# Antibody design against a Rap1a immunity protein domain

The target was a Rap1a immunity protein domain-containing protein from Terriglobia.

Target sequence, possibly a single domain: MRHLPRLLMLVTIVSCPAAEQMKVGDLYKMCTSSNQIDKTACSFYVLGVFEGAGLGAGAVRDKSGTFRELKDKPFCVPEGLSSAAMELVVKMKMGEDLAVYPQDREMPAVSFVIGVIVHEFPCQKAN

Starting antibody Fv, numbered sequentially along each chain: VH: EVQLQQSGAEIVRSGASVKLSCAASGFTYTDLYIHWVKQRPEQGLEWIGWINIDSGETAYAPKFQGKATMTADTSSNTAYLQLSRLTSEDTAVYFCNGLGPADDNEPISYWGQGTTLTVSS VL: DVLMTQTPLSLPVSLGDQASISCRSSQSLLYFFGYNRLEWYLQKPGQSPKLLIYKGSYRHSGVPDRFSGSGSGTDFTLKISRVEAEDLGVYYCFQVRSGNLTFGGGTKLEIK

In silico complex, binder last:
Amino acid sequence: MRHLPRLLMLVTIVSCPAAEQMKVGDLYKMCTSSNQIDKTACSFYVLGVFEGAGLGAGAVRDKSGTFRELKDKPFCVPEGLSSAAMELVVKMKMGEDLAVYPQDREMPAVSFVIGVIVHEFPCQKAN
Amino acid sequence: EVQLQQSGAEIVRSGASVKLSCAASGFTYTDLYIHWVKQRPEQGLEWIGWINIDSGETAYAPKFQGKATMTADTSSNTAYLQLSRLTSEDTAVYFCNGLGPADDNEPISYWGQGTTLTVSS
Amino acid sequence: DVLMTQTPLSLPVSLGDQASISCRSSQSLLYFFGYNRLEWYLQKPGQSPKLLIYKGSYRHSGVPDRFSGSGSGTDFTLKISRVEAEDLGVYYCFQVRSGNLTFGGGTKLEIK
Repeated sequence: MRHLPRLLMLVTIVSCPAAEQMKVGDLYKMCTSSNQIDKTACSFYVLGVFEGAGLGAGAVRDKSGTFRELKDKPFCVPEGLSSAAMELVVKMKMGEDLAVYPQDREMPAVSFVIGVIVHEFPCQKAN
Repeated sequence: EVQLQQSGAEIVRSGASVKLSCAASGFTYTDLYIHWVKQRPEQGLEWIGWINIDSGETAYAPKFQGKATMTADTSSNTAYLQLSRLTSEDTAVYFCNGLGPADDNEPISYWGQGTTLTVSS
Repeated sequence: DVLMTQTPLSLPVSLGDQASISCRSSQSLLYFFGYNRLEWYLQKPGQSPKLLIYKGSYRHSGVPDRFSGSGSGTDFTLKISRVEAEDLGVYYCFQVRSGNLTFGGGTKLEIK
């Protein structure tokens, strides 16, 4: 028995609602909290941004539609670096920045975390 | 008007401890960071560390770990610098510098008047 | 740790002269968004330090336009186009890139 699905085309213009973004101030508060739920949220947020940025660098389509890795990677993580070490670096850099530029607490946390990863884990040139 | 008022001059015997204060007033926001800076007559400025008055979070320069202890009283908006086991090397002027968030990219930076500490033998 | 080296240690000038003060860091102070994590302070005799320049080149509010900061990475310069009497004192660069914040040794701007 084979069922042919009916193709129903619905063209709707859907505006994506603006989602509330995690701010650097909020992320840092979770990362420095004594509360275990907040600490876990910090860890997964940082890991999620890191893994998402890494996956995005490896999932770019070329003109043929084939997935390929970016030629000039935005960052290169040393082999064996733990997620805990990555989180510590991000936490430390947020604290250092906020202590000098407290206004950065309003910055989107994802932008700050990516900036830290790119700057602290640069790729070494092949030659 | 935003102001950082530091405690008065201190003369303290070698081996004792002292607690210096920096009281913040006129600030319209929270999350105030207080940096402590040491200045000896023959040396320039040295950064001791910072404290966030609201959270109590701190960071110390390695040279001052074990020497300096920063605390804060959120209700009085006051930061404290305690110096222990005083020696002649601790004779200096101690400044507080207040940093806080603003609506623009410009850092908000205010300085206390400094507290002179003299360590006597 | 980031070592900050200022030159010269003393800079004698006549009023109306140009002055140029150099600051070199042992590590790059450039960070994301293209901003250098470097500040310049002036401490006049008997006073607290005052912020002149932040992010390497931006004048703080109320600082006269005769002050300019330049440079990037490891080499920075503070210039005063026409020295006035109220500009005399000790100038410090201050790096805010690392967690152990460090001042330069200072440059005393004084009358010949």

All structures and binding outcomes here were predicted by a model, and none was measured experimentally.

## The third CDR loops

Trial 1 made light S98N, where the serine only grazed target Glu96. Predicted binding was unchanged, and the starting design remained the incumbent. The asparagine made equally little contact.

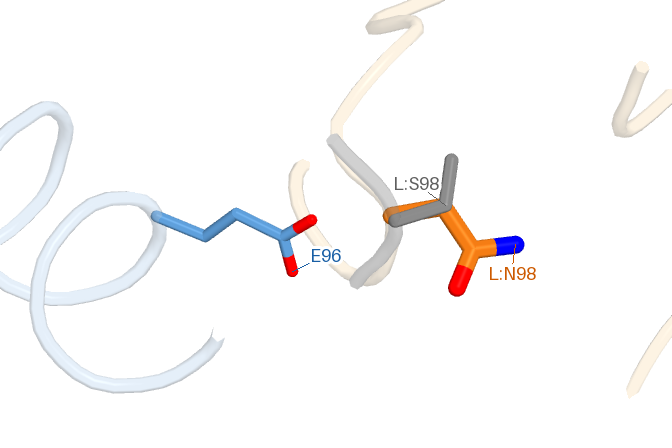
Light S98N near target Glu96, with the old side chain gray, the new one orange and the target blue. The close-ups each come from a single predicted structure, whose polar contacts are dashed; some don't hold up in repeat predictions, and the text doesn't count them.

Trial 2 made heavy L99R, replacing a leucine that rested against target Val100 and Pro102. The mutation was predicted to boost binding and entered the incumbent. Arginine kept that packing and hydrogen-bonded to the Val100 backbone, probably helping because it pairs a long nonpolar stem with a polar tip. Elsewhere, light Glu39 gained a hydrogen bond to target Tyr101, while packing against target Thr32 and His119 was reduced.

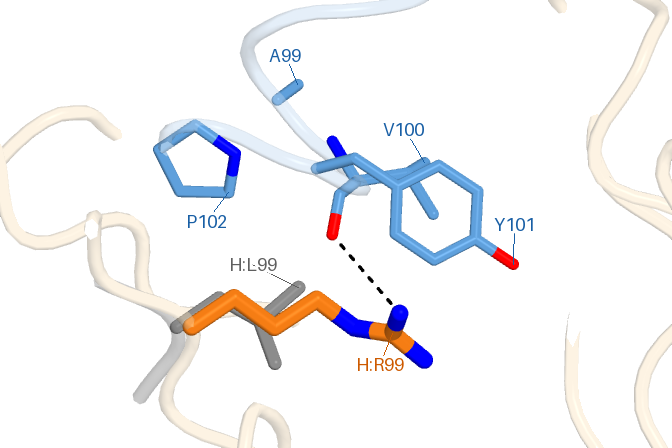
Heavy L99R beside target Ala99, Val100, Tyr101 and Pro102.

In trial 3, heavy N105G removed a side chain with no consistent target contact in the incumbent. It was predicted to be harmless but was not kept. Glycine merely brushed target Gln103.

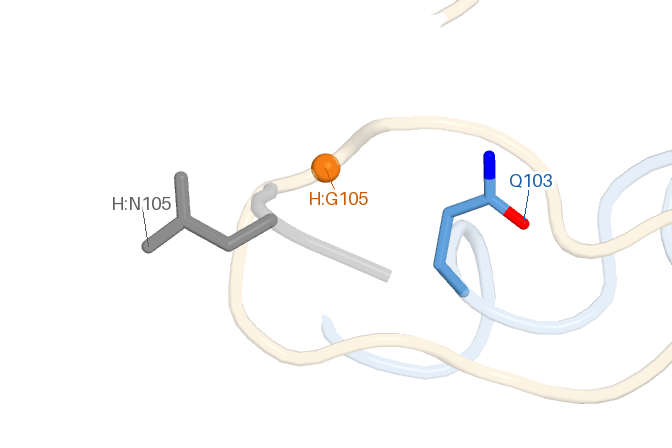
Heavy N105G near target Gln103, with the old binder overlaid on the new pose.

## Around target Ala99, Arg105 and Met107

Trial 4 tested heavy H35V + A102Y. The histidine had hydrogen-bonded to the backbone of target Ala99, and the alanine had grazed target Gln103. The variant was far less likely to bind, by the model, and was dropped. It could not be placed reliably on the target. A lost hydrogen bond or crowding by tyrosine could have been responsible.

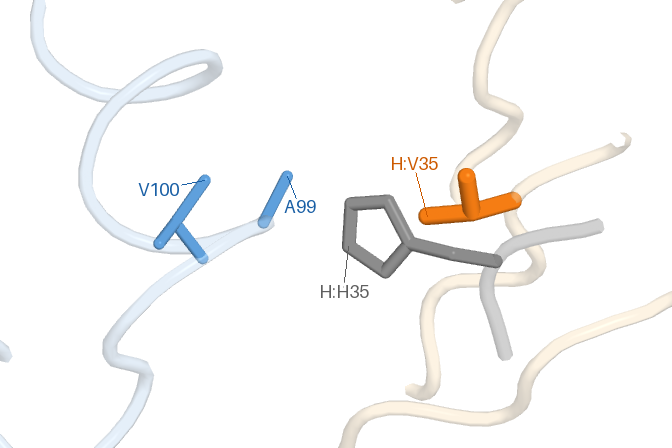
Heavy H35V beside target Ala99 and Val100.

Trial 5 combined heavy E57K + P101M with light F32P + F33N. The glutamate had hydrogen-bonded to target Tyr28, and the proline had lain against target Pro102 and Arg105. Light Phe32 had covered target Phe112, Gly115 and His119, and light Phe33 had met target Met107. The modelled interaction got weaker, so the incumbent stayed.

Heavy Lys57 lost target Tyr28, and heavy Met101 retained only target Arg105. Light Pro32 met target Gly115, Val116 and His119, while light Asn33 kept target Met107 and hydrogen-bonded to target Asp104. Lost packing may have outweighed that bond, though no single mutation could be blamed.

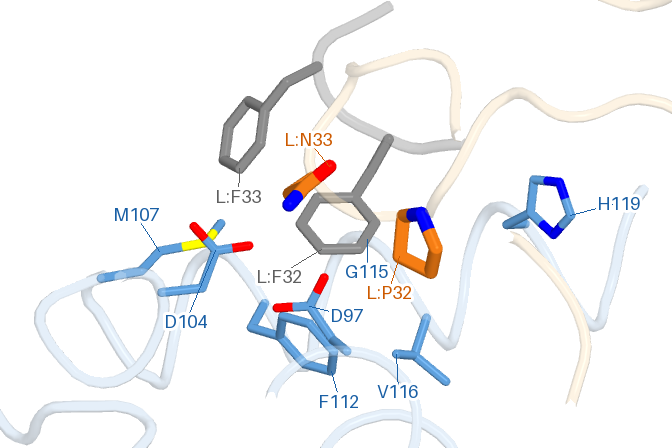
Light F32P + F33N among target Asp104, Met107, Phe112 and His119.

Trial 6 made heavy D31E + G100Q + P101V + A102S. The aspartate had formed a salt bridge with target Arg105, the proline had contacted target Pro102 and Arg105, and its neighbours had skimmed the surface. Predicted binding held level, and the set was not adopted. Valine preserved the packing, glutamine and serine stayed marginal, and glutamate lost the salt bridge, which therefore seemed dispensable here.

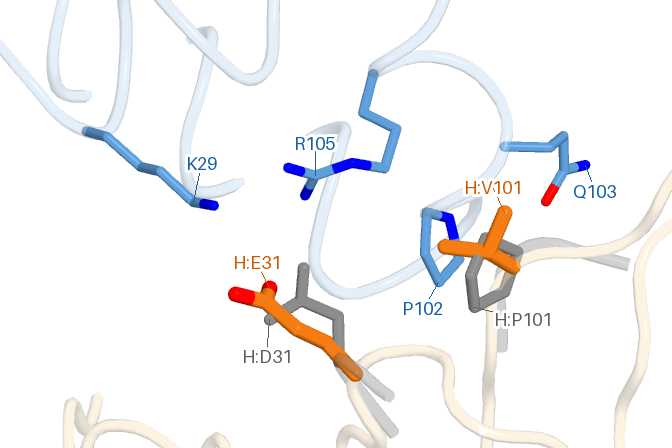
Heavy P101V + D31E with target Lys29, Pro102, Gln103 and Arg105.

Heavy P107N, in trial 7, replaced a proline with no lasting target contact. The modelled interaction stayed about as strong, and the incumbent stood. Asparagine also found no partner, although light Phe33 gained packing against target Phe112.

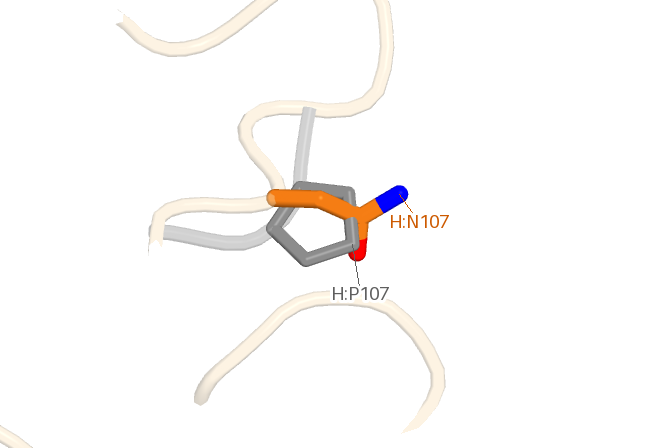
Heavy P107N, with no target residue near enough to draw.

Trial 8 tested heavy P101A, at the proline against target Pro102 and Arg105. Predicted binding was unchanged, and proline was retained. Alanine kept only the Pro102 contact, suggesting that packing on Arg105 contributed little.

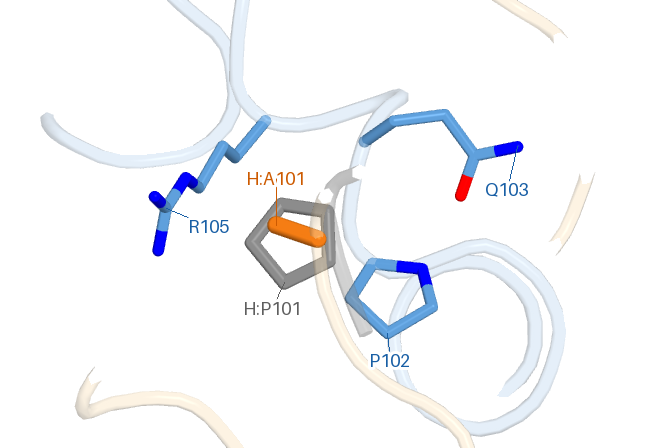
Heavy P101A beside target Pro102, Gln103 and Arg105.

Trial 9 joined heavy Y33K + light L30Y. The heavy tyrosine had nestled against target Leu98, Ala99 and Pro102, and the light leucine had grazed target His119. The pair was predicted to diminish binding and was discarded.

Lysine kept target Ala99 and hydrogen-bonded to target Tyr28 and the Gly95 backbone, but lost Leu98 and Pro102. Light Tyr30 stayed peripheral. Heavy Tyr29 gained packing on target Pro102 and Arg105, while heavy Asp31 lost its salt bridge. An aromatic ring probably suited this nonpolar patch better than a charge, though neither mutation was tested alone.

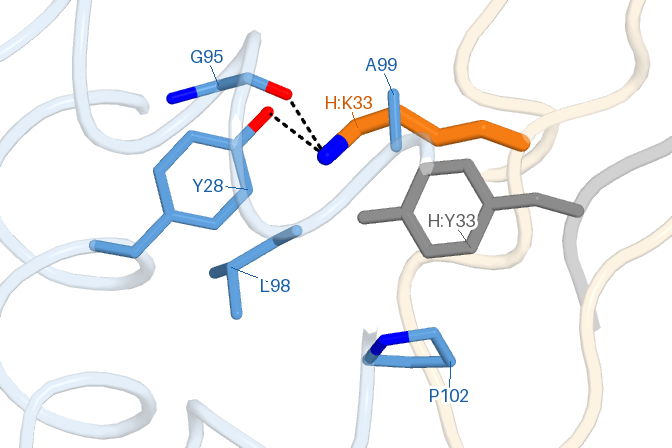
Heavy Y33K among target Tyr28, Gly95, Leu98, Ala99 and Pro102.

In trial 10, light F33W enlarged the ring lying against target Met107. It was predicted to be harmless and was not taken forward. Tryptophan also reached target Phe112, apparently adding too little to matter.

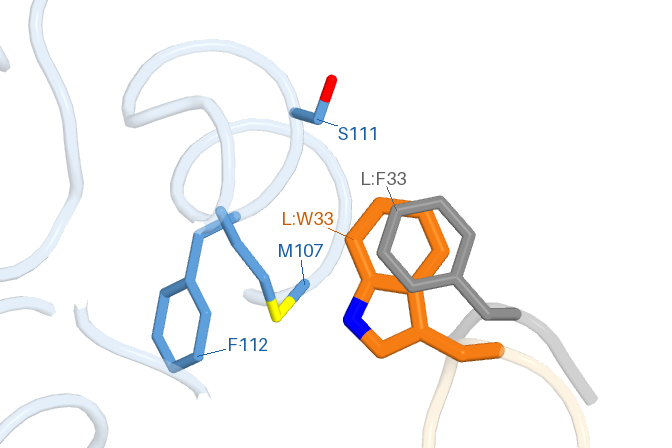
Light F33W with target Met107, Ser111 and Phe112.

## The charged contacts

Trial 11 combined heavy D31N + R99E with light R37T + L101F. Heavy Asp31 and light Arg37 had formed salt bridges with target Arg105 and Asp97, respectively. Heavy Arg99 had bonded to the backbone of target Val100, a residue light Leu101 only brushed. Predicted binding was greatly reduced, and the set was rejected. No dependable complex emerged. Glutamate cannot donate arginine's hydrogen bond, and both salt bridges lost a charged partner, so several losses may have compounded.

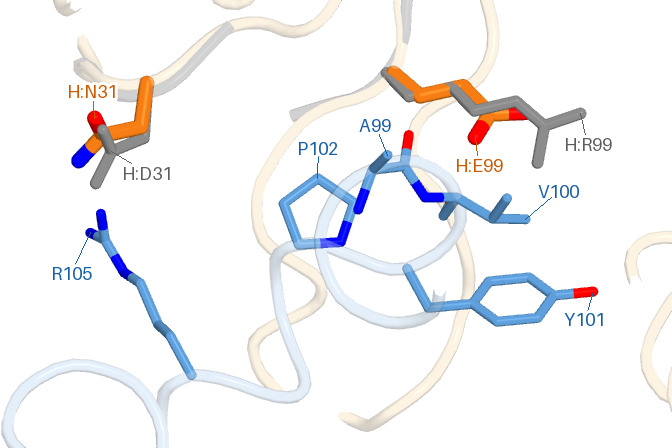
Heavy R99E + D31N near target Val100, Pro102 and Arg105, with the variant overlaid on the earlier pose.

Trial 12 made light Y31R + F33L + R37Q + K55R. The tyrosine had made only glancing contacts, the phenylalanine had met target Met107, the arginine had paired with target Asp97, and both arginine and lysine had leaned on target Tyr101. The variant was about as likely to bind, by the model, and the incumbent remained.

Light Gln37 lost the salt bridge, but light Arg31 and Arg55 formed others with target Glu96 and Asp104, respectively. Arg31 also approached the like-charged target Lys93, and light Leu33 touched target Met107 and Phe112. Gains and losses may have cancelled.

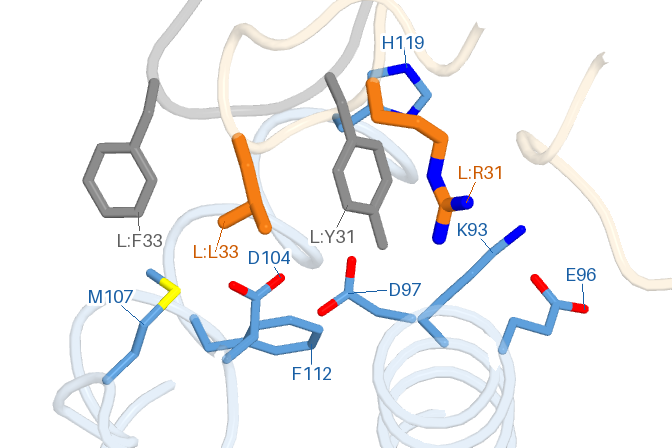
Light Y31R + F33L with target Lys93, Glu96, Met107 and Phe112.

## Target Tyr28 and the stretch from Val100 to Phe112

Trial 13 tested heavy T30H + E57G. The threonine had skimmed target Arg105, and the glutamate had hydrogen-bonded to target Tyr28. Predicted binding was unchanged, and neither was kept. Histidine made a backbone hydrogen bond with Arg105, possibly offsetting glycine's loss of contact.

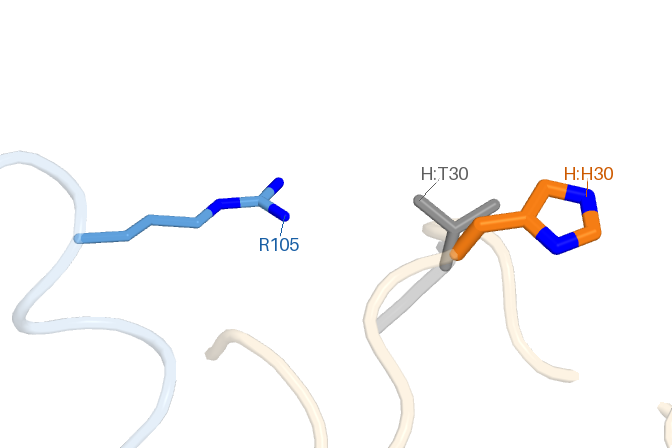
Heavy T30H beside target Arg105.

Trial 14 made heavy P101F, again at the proline touching target Pro102 and Arg105. The modelled interaction held steady, leaving the incumbent in place. Phenylalanine added contact with target Gln103, but as with alanine, size seemed to matter little here.

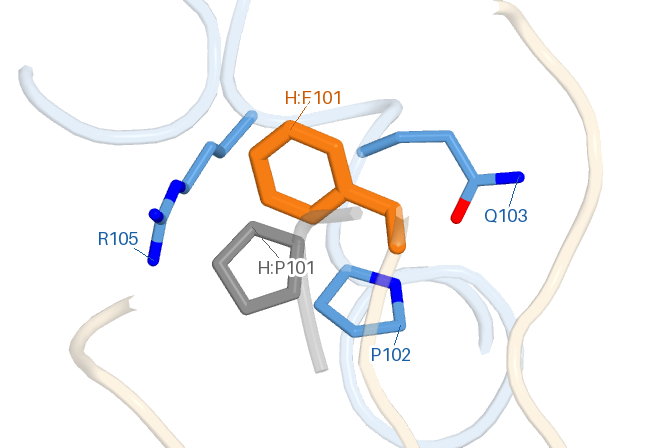
Heavy P101F with target Pro102, Gln103 and Arg105.

Trial 15 paired heavy E57L + light N36T. The glutamate had bonded to and rested on target Tyr28, while the asparagine had no stable contact. The pair was predicted to be helpful and joined the incumbent. Leucine packed against target Tyr28 and Thr32, threonine stayed clear of the target, and light Tyr31 regained target His119. Nonpolar packing by leucine was a plausible cause, although threonine could have acted indirectly.

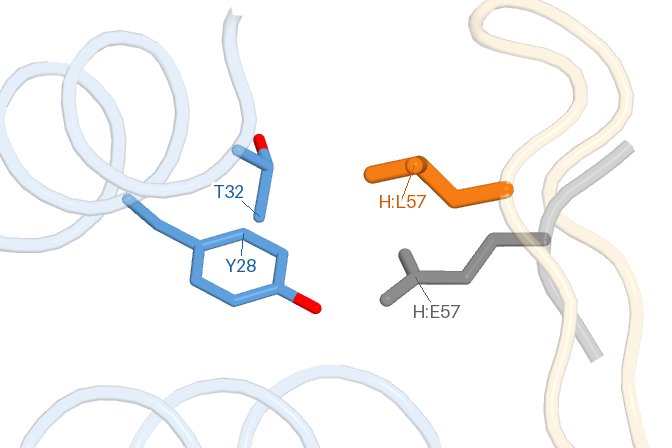
Heavy E57L beside target Tyr28 and Thr32.

Trial 16 combined heavy N52D + N105G + P107N with light F33W. Heavy Asn52 had lacked a regular contact, heavy Asn105 had grazed target Gln103, and heavy Pro107 had met target Tyr101. Light Phe33 had touched target Met107 and Ser111. Predicted binding was improved, making this the incumbent.

Heavy Asp52 hydrogen-bonded to target Tyr28, and heavy Gly105 stayed marginal. Heavy Asn107 lay along target Tyr101 to Gln103, bonding to the latter's backbone. Light Trp33 hydrogen-bonded to target Asp97 and settled among target Asp104, Met107, Pro108, Ser111 and Phe112. Heavy Asp31 gained a salt bridge to target Lys29, while light-chain contacts with target His119 were lost. All but N52D had been neutral singly in an earlier incumbent, so the gain may have come from that mutation or from the combination.

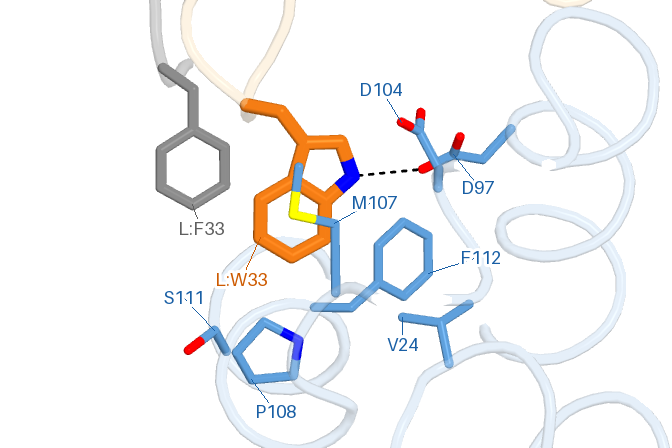
Light F33W among target Asp97, Met107, Pro108 and Phe112, with the old binder overlaid on the new pose.

Trial 17 made heavy R99L, removing the arginine that bonded to the target Val100 backbone and touched target Pro102. The modelled interaction got weaker, and arginine was retained. Leucine contacted only Val100, and heavy Glu106 lost a backbone hydrogen bond to target Gln103. As in trial 2, arginine's reach and polar tip appeared to matter.

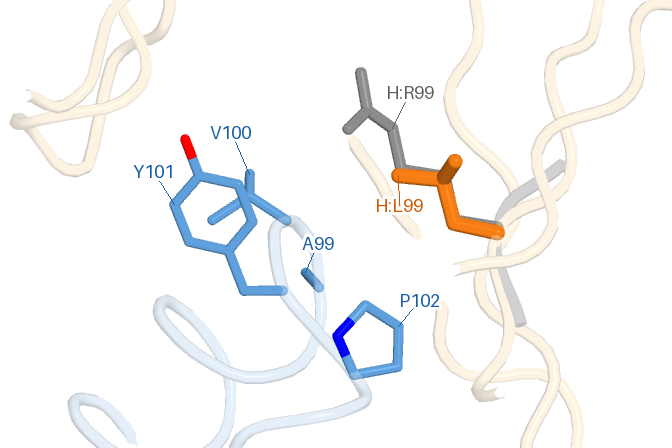
Heavy R99L beside target Ala99, Val100, Tyr101 and Pro102.

## The whole interface

The best design came from trial 16 and was far more likely to bind than the start, by the model, with a confidently predicted interface. It carried heavy N52D + E57L + L99R + N105G + P107N and light F33W + N36T.

Final sequence: VH: EVQLQQSGAEIVRSGASVKLSCAASGFTYTDLYIHWVKQRPEQGLEWIGWIDIDSGLTAYAPKFQGKATMTADTSSNTAYLQLSRLTSEDTAVYFCNGRGPADDGENISYWGQGTTLTVSS VL: DVLMTQTPLSLPVSLGDQASISCRSSQSLLYFWGYTRLEWYLQKPGQSPKLLIYKGSYRHSGVPDRFSGSGSGTDFTLKISRVEAEDLGVYYCFQVRSGNLTFGGGTKLEIK

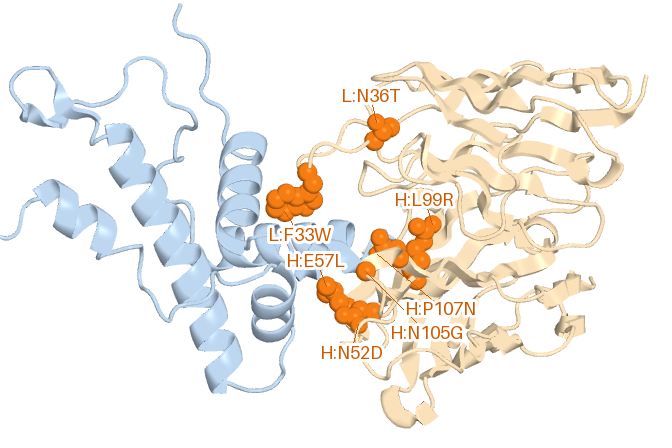
The final complex, with the target pale blue, the binder pale orange and side chains that differ from the start as orange spheres.

The predictions favored a binder centred on target Ala99 to Pro102, with nonpolar packing and hydrogen bonds to its backbone. Arginine at heavy 99 had the clearest support. Combined mutations also pointed to keeping an aromatic ring at heavy 33 and a hydrogen-bonding histidine at heavy 35.

Around that core, the favored combinations placed heavy Asp52 and nonpolar Leu57 against target Tyr28, polar heavy Asn107 by target Gln103, and bulky light Trp33 between target Asp97 and Phe112. A positive light-chain residue facing target Asp97 or Asp104 seemed worth keeping, whereas heavy 101 accepted small and large nonpolar side chains.

The predictions disfavored leucine at heavy 99 and sets that put lysine at heavy 33 or 57. The largest predicted losses came from sets that replaced heavy His35 or reversed the charge at heavy 99.